The target is Glutaredoxin 1 from Sphingomonadaceae.

Target sequence: MTDTPFRPRIWLLKSCPFCLKLRIALSEMAMEGRVEYIVFEKGDAAEADLRARLTQAGITPSYPAAEVAPGEYATESDDLIARYASEVGVDPETDLPLLRYYREGVFPKFLDMFQTLKDMGHDPA

Starting nanobody, numbered sequentially along the chain: QVQLVESGGGLVQAGGSLRLACIASGRISSDSILAWFRQAPGKEREFVAAIILVNGRIYYGESVKGRFTISRDNAKNTVYLQMNRLKPEDTAVYFCAAGRLNLGFTLEPEDFSFWGQGTQVTVSS

Here is the predicted structure of the unmutated complex.
């Protein structure tokens, strides 16, 4: 009997700071070889495929997104981080210094600049 | 997975002040947006104020700007709405709401997934 673990699929929008947050966390948890990354840009066929999958599953499309079990989808970067941190037995708030470095610096700064541009009527994405 | 409980509502004289509190329990992440909305009888819910936890960015509705202040304690479990120079038109049920930040977020009620039960604020002359 062969028991091959399910390999999650992780969709990452290339320019998305939430997607980078998830990728940093999964890499720091040594999960790069245990997941399949699907990196895409807006307008790609992979985006359209993901949106169809999420919609069929009753989920409002949002990035990052994952197939966490066969046919089962989830979104929200912090929820996905918590799921996989629990699976590997770490506390993502205290045990992942690289994730903390990103979360405390570049991530909030990027969001502040992004939101400032949006508030001014630009579309920086 | 988030529960929100408002408190601090009541009857107050016009020109007075009132401080509302929203106690959040459950999983609150840095990506969370915590907000106050209000609803007067026969009217739609109106955006009052919001704070984005990751970077502390704050938004106010135009009708309350300069009179109301949203704030959060350092323990991240409580959000406050300080309401100064209250007017009879501020009379409403005030709701605490929680949502998750993404690149397309808005301050519309449908973008908030978790809601408290509301607390009544009545401003008399």
């Amino acid at each position: 009997m062969t028991d091959t673990p399910f390999r999650p699929r992780i969709w990452l929008l290339k320019s998305c700071p939430f997607c980078l947050k998830l990728r940093i966390a999964l890499s720091e948890m040594a999960m790069e070889g245990r997941v399949e990354y699907i990196v895409f840009e807006k307008g790609d066929a992979a985006e359209a495929d993901l949106r169809a999958r999420l919609t069929q599953a009753g989920i409002t499309p949002s990035y990052p997104a994952a197939e966490v079990a066969p046919g089962e989808y989830a979104t929200e970067s912090d929820d996905l981080i918590a799921r996989y941190a629990s699976e590997v037995g770490v506390d993502p708030e205290t045990d992942l210094p690289l994730l903390r470095y990103y979360r405390e610096g570049v991530f909030p700064k990027f969001l502040d600049m992004f939101q400032t541009l949006k508030d001014m009527g630009h579309d920086p994405a | 997975q988030v529960q929100l409980v408002e408190s601090g509502g009541g009857l107050v004289q016009a020109g007075g002040s009132l401080r509302l509190a929203c106690i959040a329990s459950g999983r609150i992440s840095s990506d969370s947006i915590l907000a106050w909305f209000r609803q007067a009888p026969g009217k739609e819910r109106e955006f009052v104020a919001a704070i984005i936890l990751v970077n502390g960015r704050i938004y106010y509705g135009e009708s309350v700007k300069g009179r109301f202040t949203i704030s959060r304690d350092n323990a991240k479990n409580t959000v406050y709405l300080q309401m100064n120079r209250l007017k009879p038109e501020d009379t409403a049920v005030y709701f605490c709401a929680a949502g998750r930040l993404n690149l397309g977020f808005t301050l519309e009620p449908e973008d908030f997934s978790f809601w408290g039960q509301g607390t009544q604020v009545t401003v008399s002359s």

All structures and all gains or losses in binding come from computation, and none has been checked by measurement.

The first design changes the nanobody with Ser29→Pro, Asn55→Glu and Tyr59→Gln, and predicted affinity is much lower. In the starting design, Ser29 in CDR1 hydrogen-bonds to target Asp78. In CDR2, Tyr59 hydrogen-bonds to target Gln115 and Asp119, while Asn55 grazes Pro108, Leu111 and Asp112. Proline has no hydroxyl to offer, and glutamate may be repelled by Asp112, but the variant cannot be placed reliably enough to tell. The starting design remains the incumbent, the best so far.

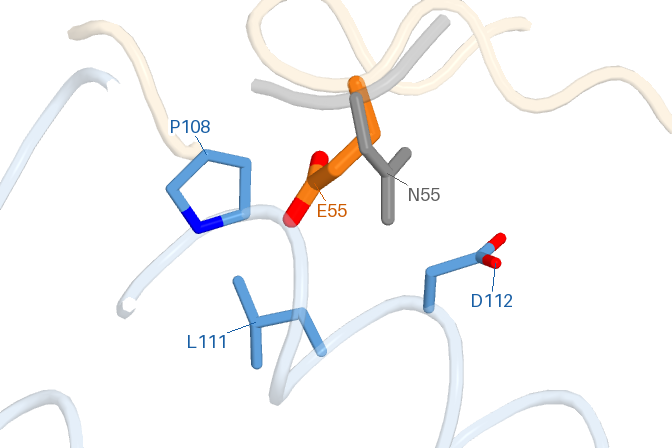
Asn55→Glu laid onto the earlier pose near Pro108, Leu111 and Asp112, with the old side chain gray, the new one orange and target residues blue. Only one of the repeated predictions is pictured each time, with dashes for its possible hydrogen bonds; the description keeps to bonds found in a majority of the models.

With Asp31→Pro, Asn55→Arg and Leu101→Tyr, the design ranks far worse. Binder Asp31 normally forms a salt bridge with target Lys21 and rests against Phe18 and Phe107, while Leu101 in CDR3 meets target Phe18 and Leu111. No dependable binding mode emerges. Proline gives up the charge pairing, and tyrosine may be too bulky for the leucine's hydrophobic spot.

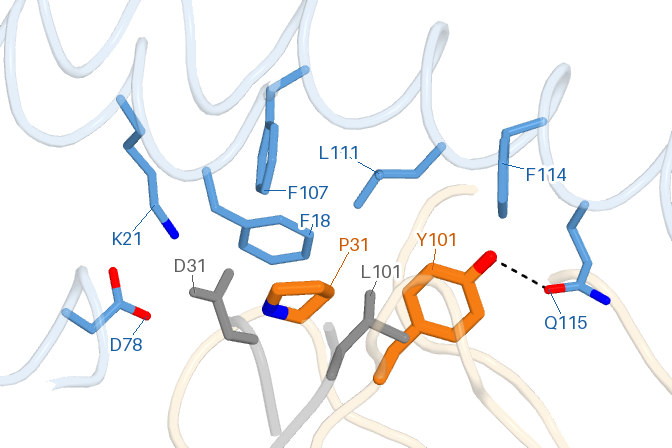
Asp31→Pro and Leu101→Tyr, shown with target Phe18, Lys21, Phe107 and Leu111.

Arg27→Asn, Ser29→His and Ser30→Asn, all in CDR1, make computed binding go down. His29 still lies against target Asp78, but its hydrogen bond goes to Asp79. Asn27 loses the arginine's faint contact with target Asp78 and Ala82, and Asn30 remains marginal. Removing a positive charge near an acidic patch could be the cost, though these small shifts do not settle it.

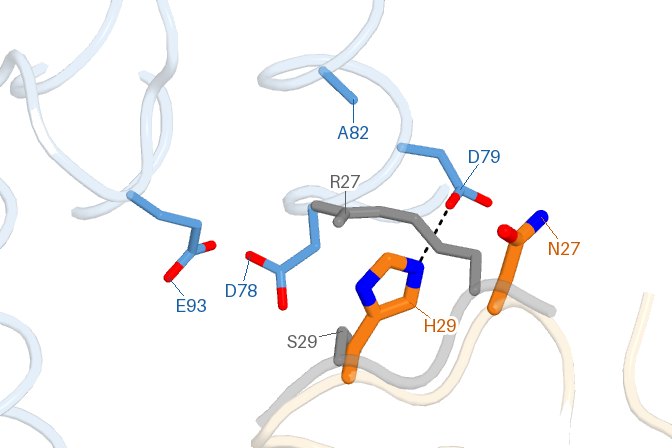
Ser29→His and Arg27→Asn, shown with target Asp78, Asp79 and Ala82.

The modelled interface deteriorates sharply with Val54→Ile, Asn55→Asp and Arg100→Lys. The incumbent's Val54 sits against a hydrophobic patch of target Phe107, Pro108 and Leu111, and its Arg100 lies along Glu76 and pairs with Asp79. Isoleucine adds bulk, lysine lacks arginine's broad hydrogen-bonding group, and aspartate brings negative charge toward target Asp112. Any of these might matter, since the variant's position is too uncertain to inspect.

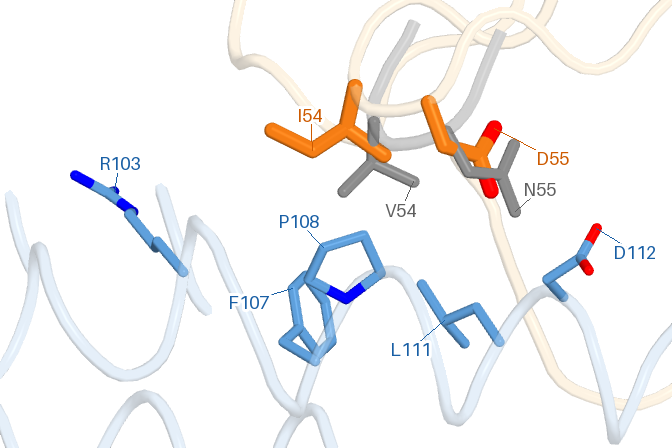
Val54→Ile and Asn55→Asp laid onto the earlier pose beside target Phe107, Pro108, Leu111 and Asp112.

Val54→Phe, Arg57→Gln and Arg100→Asn are together predicted to be strongly deleterious. Binder Arg57 is richly connected: it forms salt bridges with target Asp112 and Asp119, hydrogen-bonds to the Asp112 backbone and Thr116, and lies along Gln115. Neutralizing both it and Arg100 removes charge pairing at separate acidic patches, while phenylalanine may crowd the valine's site. No convincing complex is found.

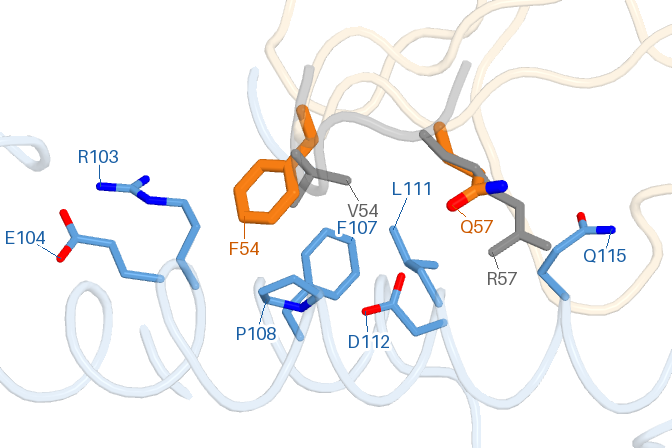
Arg57→Gln and Val54→Phe, shown with target Phe107, Pro108, Leu111, Asp112 and Gln115.

Next come Asn55→Asp, Arg57→Ser and Asn102→Val, and computed binding falls steeply. Binder Asn102 only brushes target Phe18 and Ser62, so CDR2 is the likelier culprit. Serine cannot replace the arginine's reach or charge, and the new aspartate makes the loop more negative opposite target Asp112 and Asp119. That is an inference from the old contacts, as the new pose is unreliable.

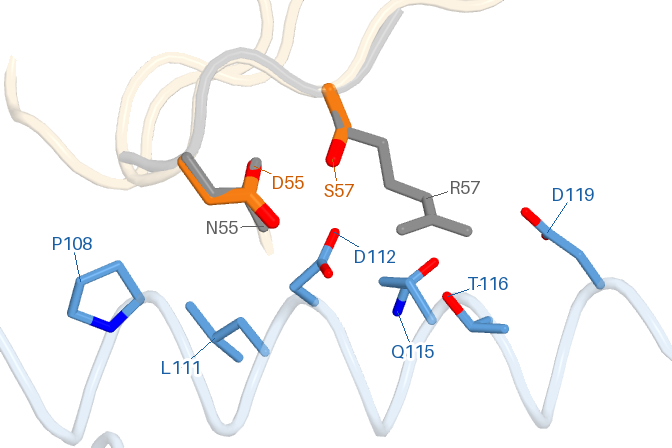
Arg57→Ser and Asn55→Asp laid onto the earlier pose near target Asp112, Gln115, Thr116 and Asp119.

For Asp31→Ser, Asn55→Glu and Leu103→Ser, predicted affinity is far lower. The incumbent's Leu103 nestles among target Cys16, Pro17, Phe18 and Phe114, with its backbone hydrogen-bonded to Lys118. A small polar serine would leave much of that nonpolar surface uncovered, and Ser31 cannot form a salt bridge to target Lys21. The model finds no clear placement.

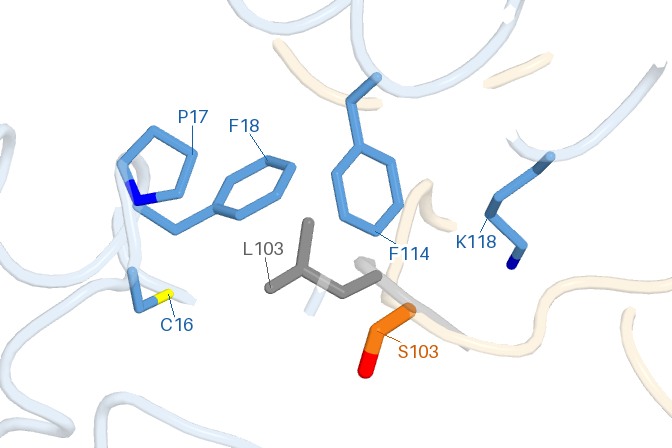
Leu103→Ser laid onto the earlier pose among target Cys16, Pro17, Phe18, Phe114 and Lys118.

A design carrying Tyr59→Arg, Leu103→Lys and Gly104→Ala ranks much worse. Arginine might in principle suit target Asp119, the tyrosine's partner, but lysine brings a charge to the leucine's hydrophobic site, close to target Lys118. Replacing Gly104, which skims that same Lys118, may also restrict the loop. Without a trustworthy pose, these effects cannot be separated.

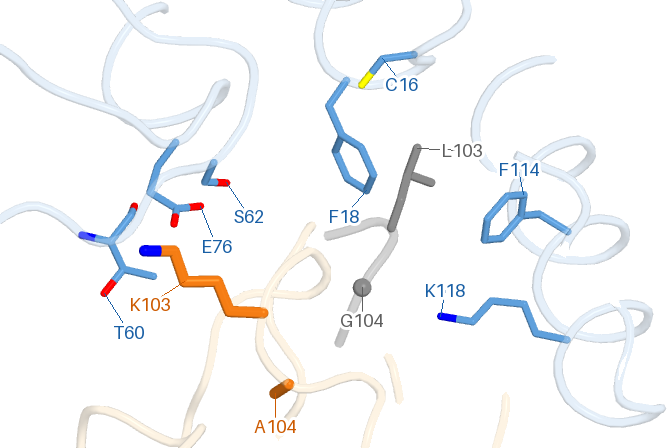
Leu103→Lys and Gly104→Ala laid onto the earlier pose near target Cys16, Phe18, Phe114 and Lys118.

With Ser30→Arg, Ile52→Asn and Tyr59→Gln, the modelled interface improves. Where Ser30 hardly reached target Asp78 and Arg103, Arg30 lies against both and forms a salt bridge with Glu93, despite the like charge of Arg103. Position 52 has no stable target contact before or after. Gln59 keeps contact with target Gln115 but loses the tyrosine's hydrogen bonds.

Elsewhere, binder Asn55 gains a hydrogen bond to the target's Pro108 backbone and Leu103 reaches Ala125, while Ser29 lets go of Asp78 and Arg57 loosens against Thr116. The new salt bridge is a plausible source of the gain, though it is not isolated. Gln59, also present in the first design, is evidently tolerable in this combination. All three changes carry forward into the new incumbent.

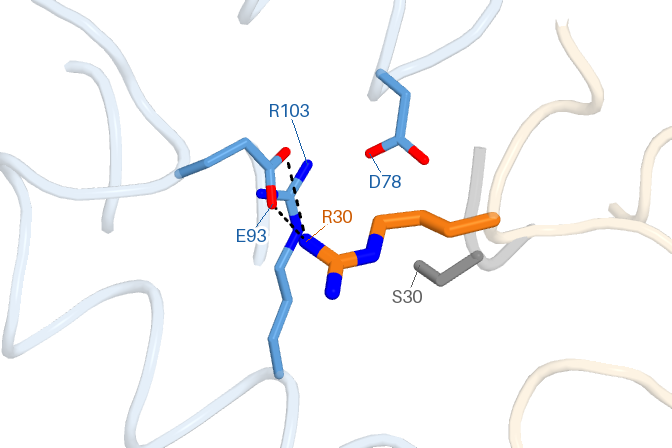
Ser30→Arg, shown with target Asp78, Glu93 and Arg103.

On that background, Leu101→Val, Thr106→Ser and Leu107→Pro send computed binding sharply down. Of these binder positions only Leu101 holds a steady contact, against target Phe18. Valine has less reach, and proline could reshape CDR3 without touching the target at all. The variant's docking is too doubtful to distinguish the two.

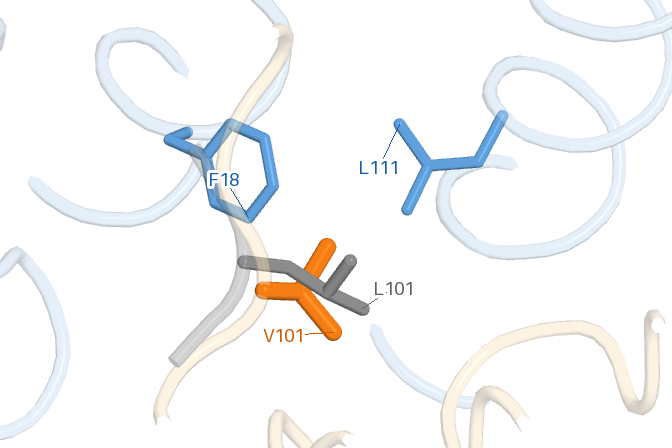
Leu101→Val, shown with target Phe18 and Leu111.

Ser29→Ala, Gly99→Ala and Leu101→Val give a much lower predicted affinity. Val101 still meets target Phe18, Ala29 grazes Asp78 as the serine did, and position 99 stays off the interface. Binder Leu103 gains contact with target Phe18, while Asn55 loses its hydrogen bond to Pro108. The contacts explain little of so large a drop, and altered CDR3 geometry is only a possibility.

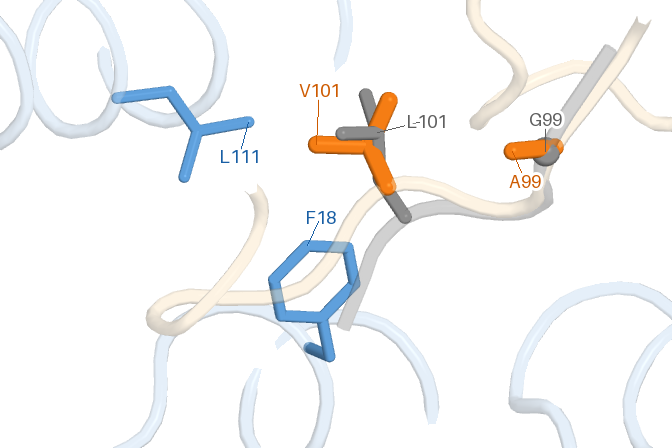
Leu101→Val and Gly99→Ala, shown with target Phe18 and Leu111.

The combination Asp31→Met, Val54→Pro and Arg100→Lys is predicted to be highly deleterious. Methionine could suit the target's nearby aromatic rings but cannot pair with Lys21, and proline constrains CDR2 at its hydrophobic contact. The incumbent's Arg100 bridges both target Glu76 and Asp79, which lysine may struggle to do. No well-defined complex results.

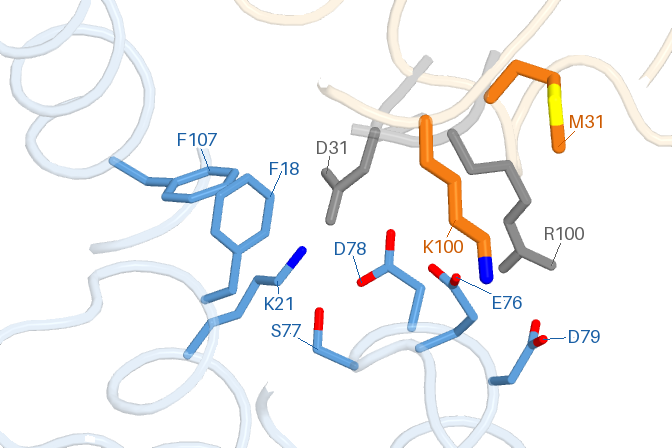
Asp31→Met and Arg100→Lys laid onto the earlier pose near target Phe18, Lys21, Glu76 and Asp79.

With Ser29→Ala, Leu34→Met and Ile58→Pro, computed binding goes up. None of the new side chains holds a steady target contact, and Ser29 had only a faint one with Asp78. The difference appears in CDR3: binder Phe105 now settles against target Leu111, Phe114 and Gln115, while the Leu103 backbone gives up its hydrogen bond to Lys118. The changes may act indirectly, positioning the loops so that the aromatic ring covers nonpolar surface, but none can be credited alone. This becomes the incumbent, with all three retained.

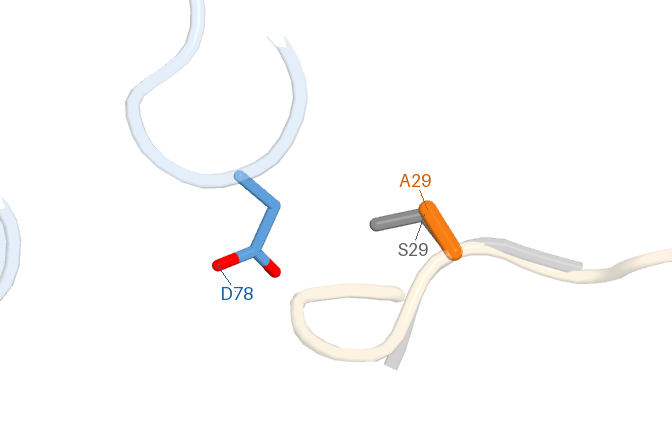
Ser29→Ala, shown with target Asp78.

Leu101→Val, Leu107→Pro and Ser113→Thr rank far worse than this incumbent. Val101 keeps the contact with target Phe18, and binder positions 107 and 113 stay off the interface. However, binder Leu103 trades target Cys16 and Ala125 for Pro17, and Phe105 loses Leu111. This suggests that the loop shifts and its hydrophobic side chains fit less well.

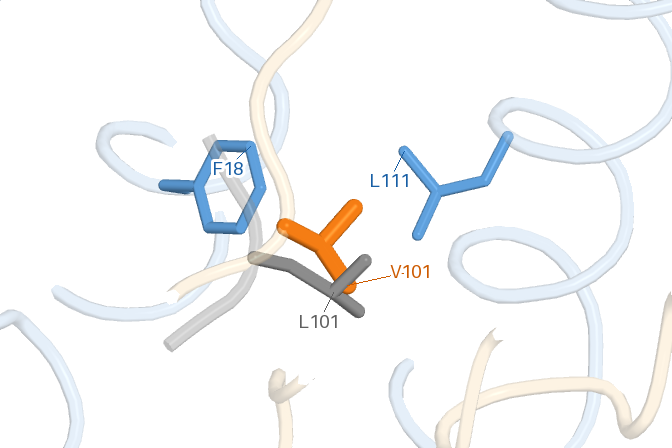
Leu101→Val, shown with target Phe18 and Leu111.

The modelled interface deteriorates badly with Arg100→Asn, Asn102→Lys and Leu103→Arg. Asn100 loses the salt bridges to target Glu76 and Asp79, and Lys102 makes only glancing contact with Phe18 and Ser62. The binder's new Arg103 leaves target Cys16 and Phe114 for Leu13, and hydrogen-bonds to the Ala125 backbone, but sits near the like charge of Lys42. Binder Phe105 also loses its contacts, so both charge pairing and hydrophobic cover appear to suffer.

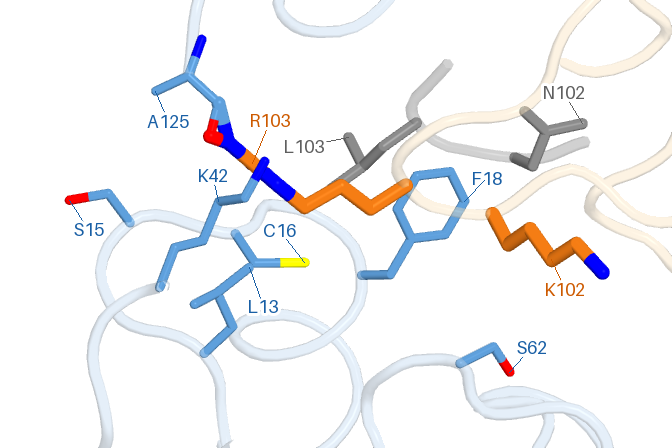
Leu103→Arg and Asn102→Lys, shown with target Leu13, Cys16, Phe18, Lys42 and Ala125.

Predicted affinity is much lower with Asp31→Asn, Arg100→Thr and Phe105→Arg. Asparagine keeps the aspartate's shape but not the charge that pairs with target Lys21. Threonine is short and neutral opposite target Glu76 and Asp79, and arginine replaces the ring lying on Leu111 and Phe114. Each could be costly, and the binding mode becomes uncertain.

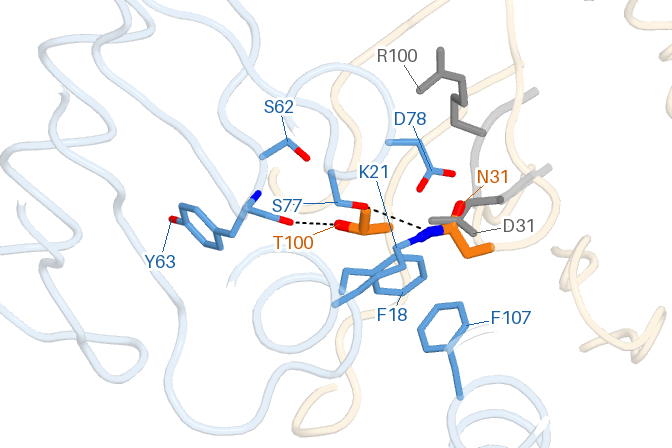
Asp31→Asn and Arg100→Thr, shown with target Phe18, Lys21, Asp78 and Phe107.

Asp31→Ala, Arg100→Glu and Leu101→Phe are predicted to be severely deleterious as a set. Glutamate would face target Glu76 and Asp79 with the same charge, turning attraction into likely repulsion, and alanine forfeits the Lys21 salt bridge. With no credible pose, it is unclear whether a ring at binder position 101 could suit target Phe18.

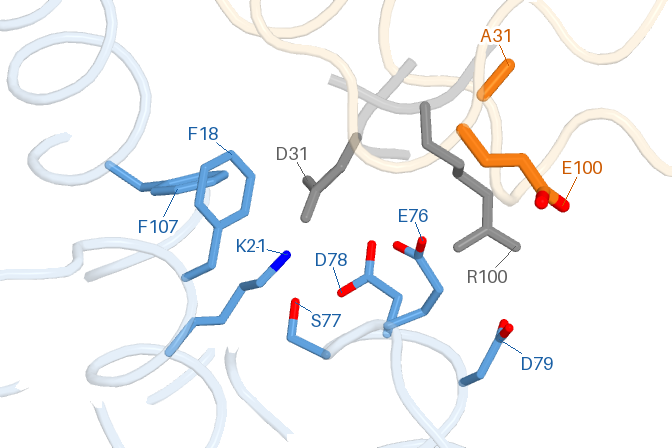
Arg100→Glu and Asp31→Ala laid onto the earlier pose near target Lys21, Glu76 and Asp79.

Computed binding drops heavily with Arg30→Gln, Asp31→Met and Leu101→Val. The CDR1 changes remove the charges that pair with target Glu93 and Lys21, while valine shortens the side chain facing Phe18. Relief from the like charges of target Arg103 and Asp78 apparently does not compensate, although the variant cannot be docked with any certainty.

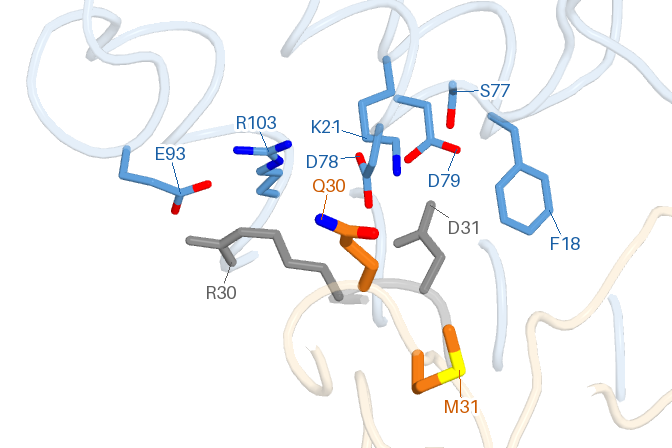
Arg30→Gln and Asp31→Met laid onto the earlier pose near target Lys21, Asp78, Glu93 and Arg103.

The best design overall carries Ser29→Ala, Ser30→Arg, Leu34→Met, Ile52→Asn, Ile58→Pro and Tyr59→Gln. It ranks far better than the start, and its predicted interface is moderately confident.

Final sequence: QVQLVESGGGLVQAGGSLRLACIASGRIARDSIMAWFRQAPGKEREFVAAINLVNGRPQYGESVKGRFTISRDNAKNTVYLQMNRLKPEDTAVYFCAAGRLNLGFTLEPEDFSFWGQGTQVTVSS

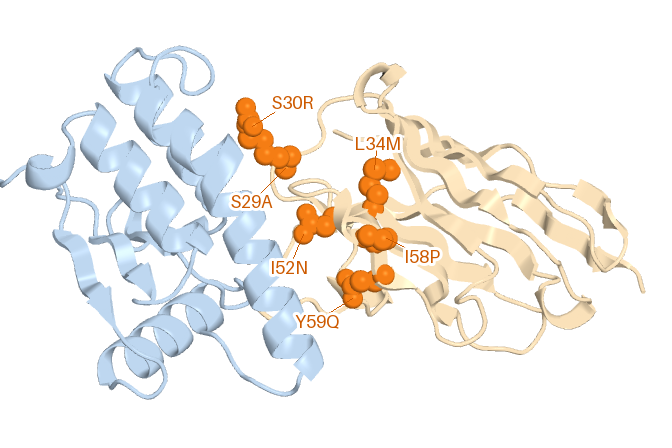
The whole final complex, with the target pale blue, the binder pale orange and side chains that differ from the start as orange spheres.

For this target, the predictions favor matched charges around a hydrophobic center. On the binder, that means Arg30 for target Glu93, Asp31 for Lys21, Arg57 for Asp112 and Asp119, and Arg100 for Glu76 and Asp79. Among the nonpolar contacts, they favor a compact Val54 on target Phe107, Pro108 and Leu111, Leu101 on Phe18, Leu103 against Cys16, Phe114 and Ala125, and an aromatic Phe105 on Leu111, Phe114 and Gln115. A neutral Asn55 supplies a hydrogen bond to the target's Pro108 backbone, while binder positions 29 and 59 can do without their original hydrogen bonds.

The predictions argue against removing the paired charges, putting a charge at binder position 55, or placing polar or charged side chains at 103 and 105. Even conservative changes such as Arg100→Lys and Leu101→Val appear only in designs that rank far worse. Because every design combines several changes, these preferences are patterns across designs, and no single residue's contribution is established.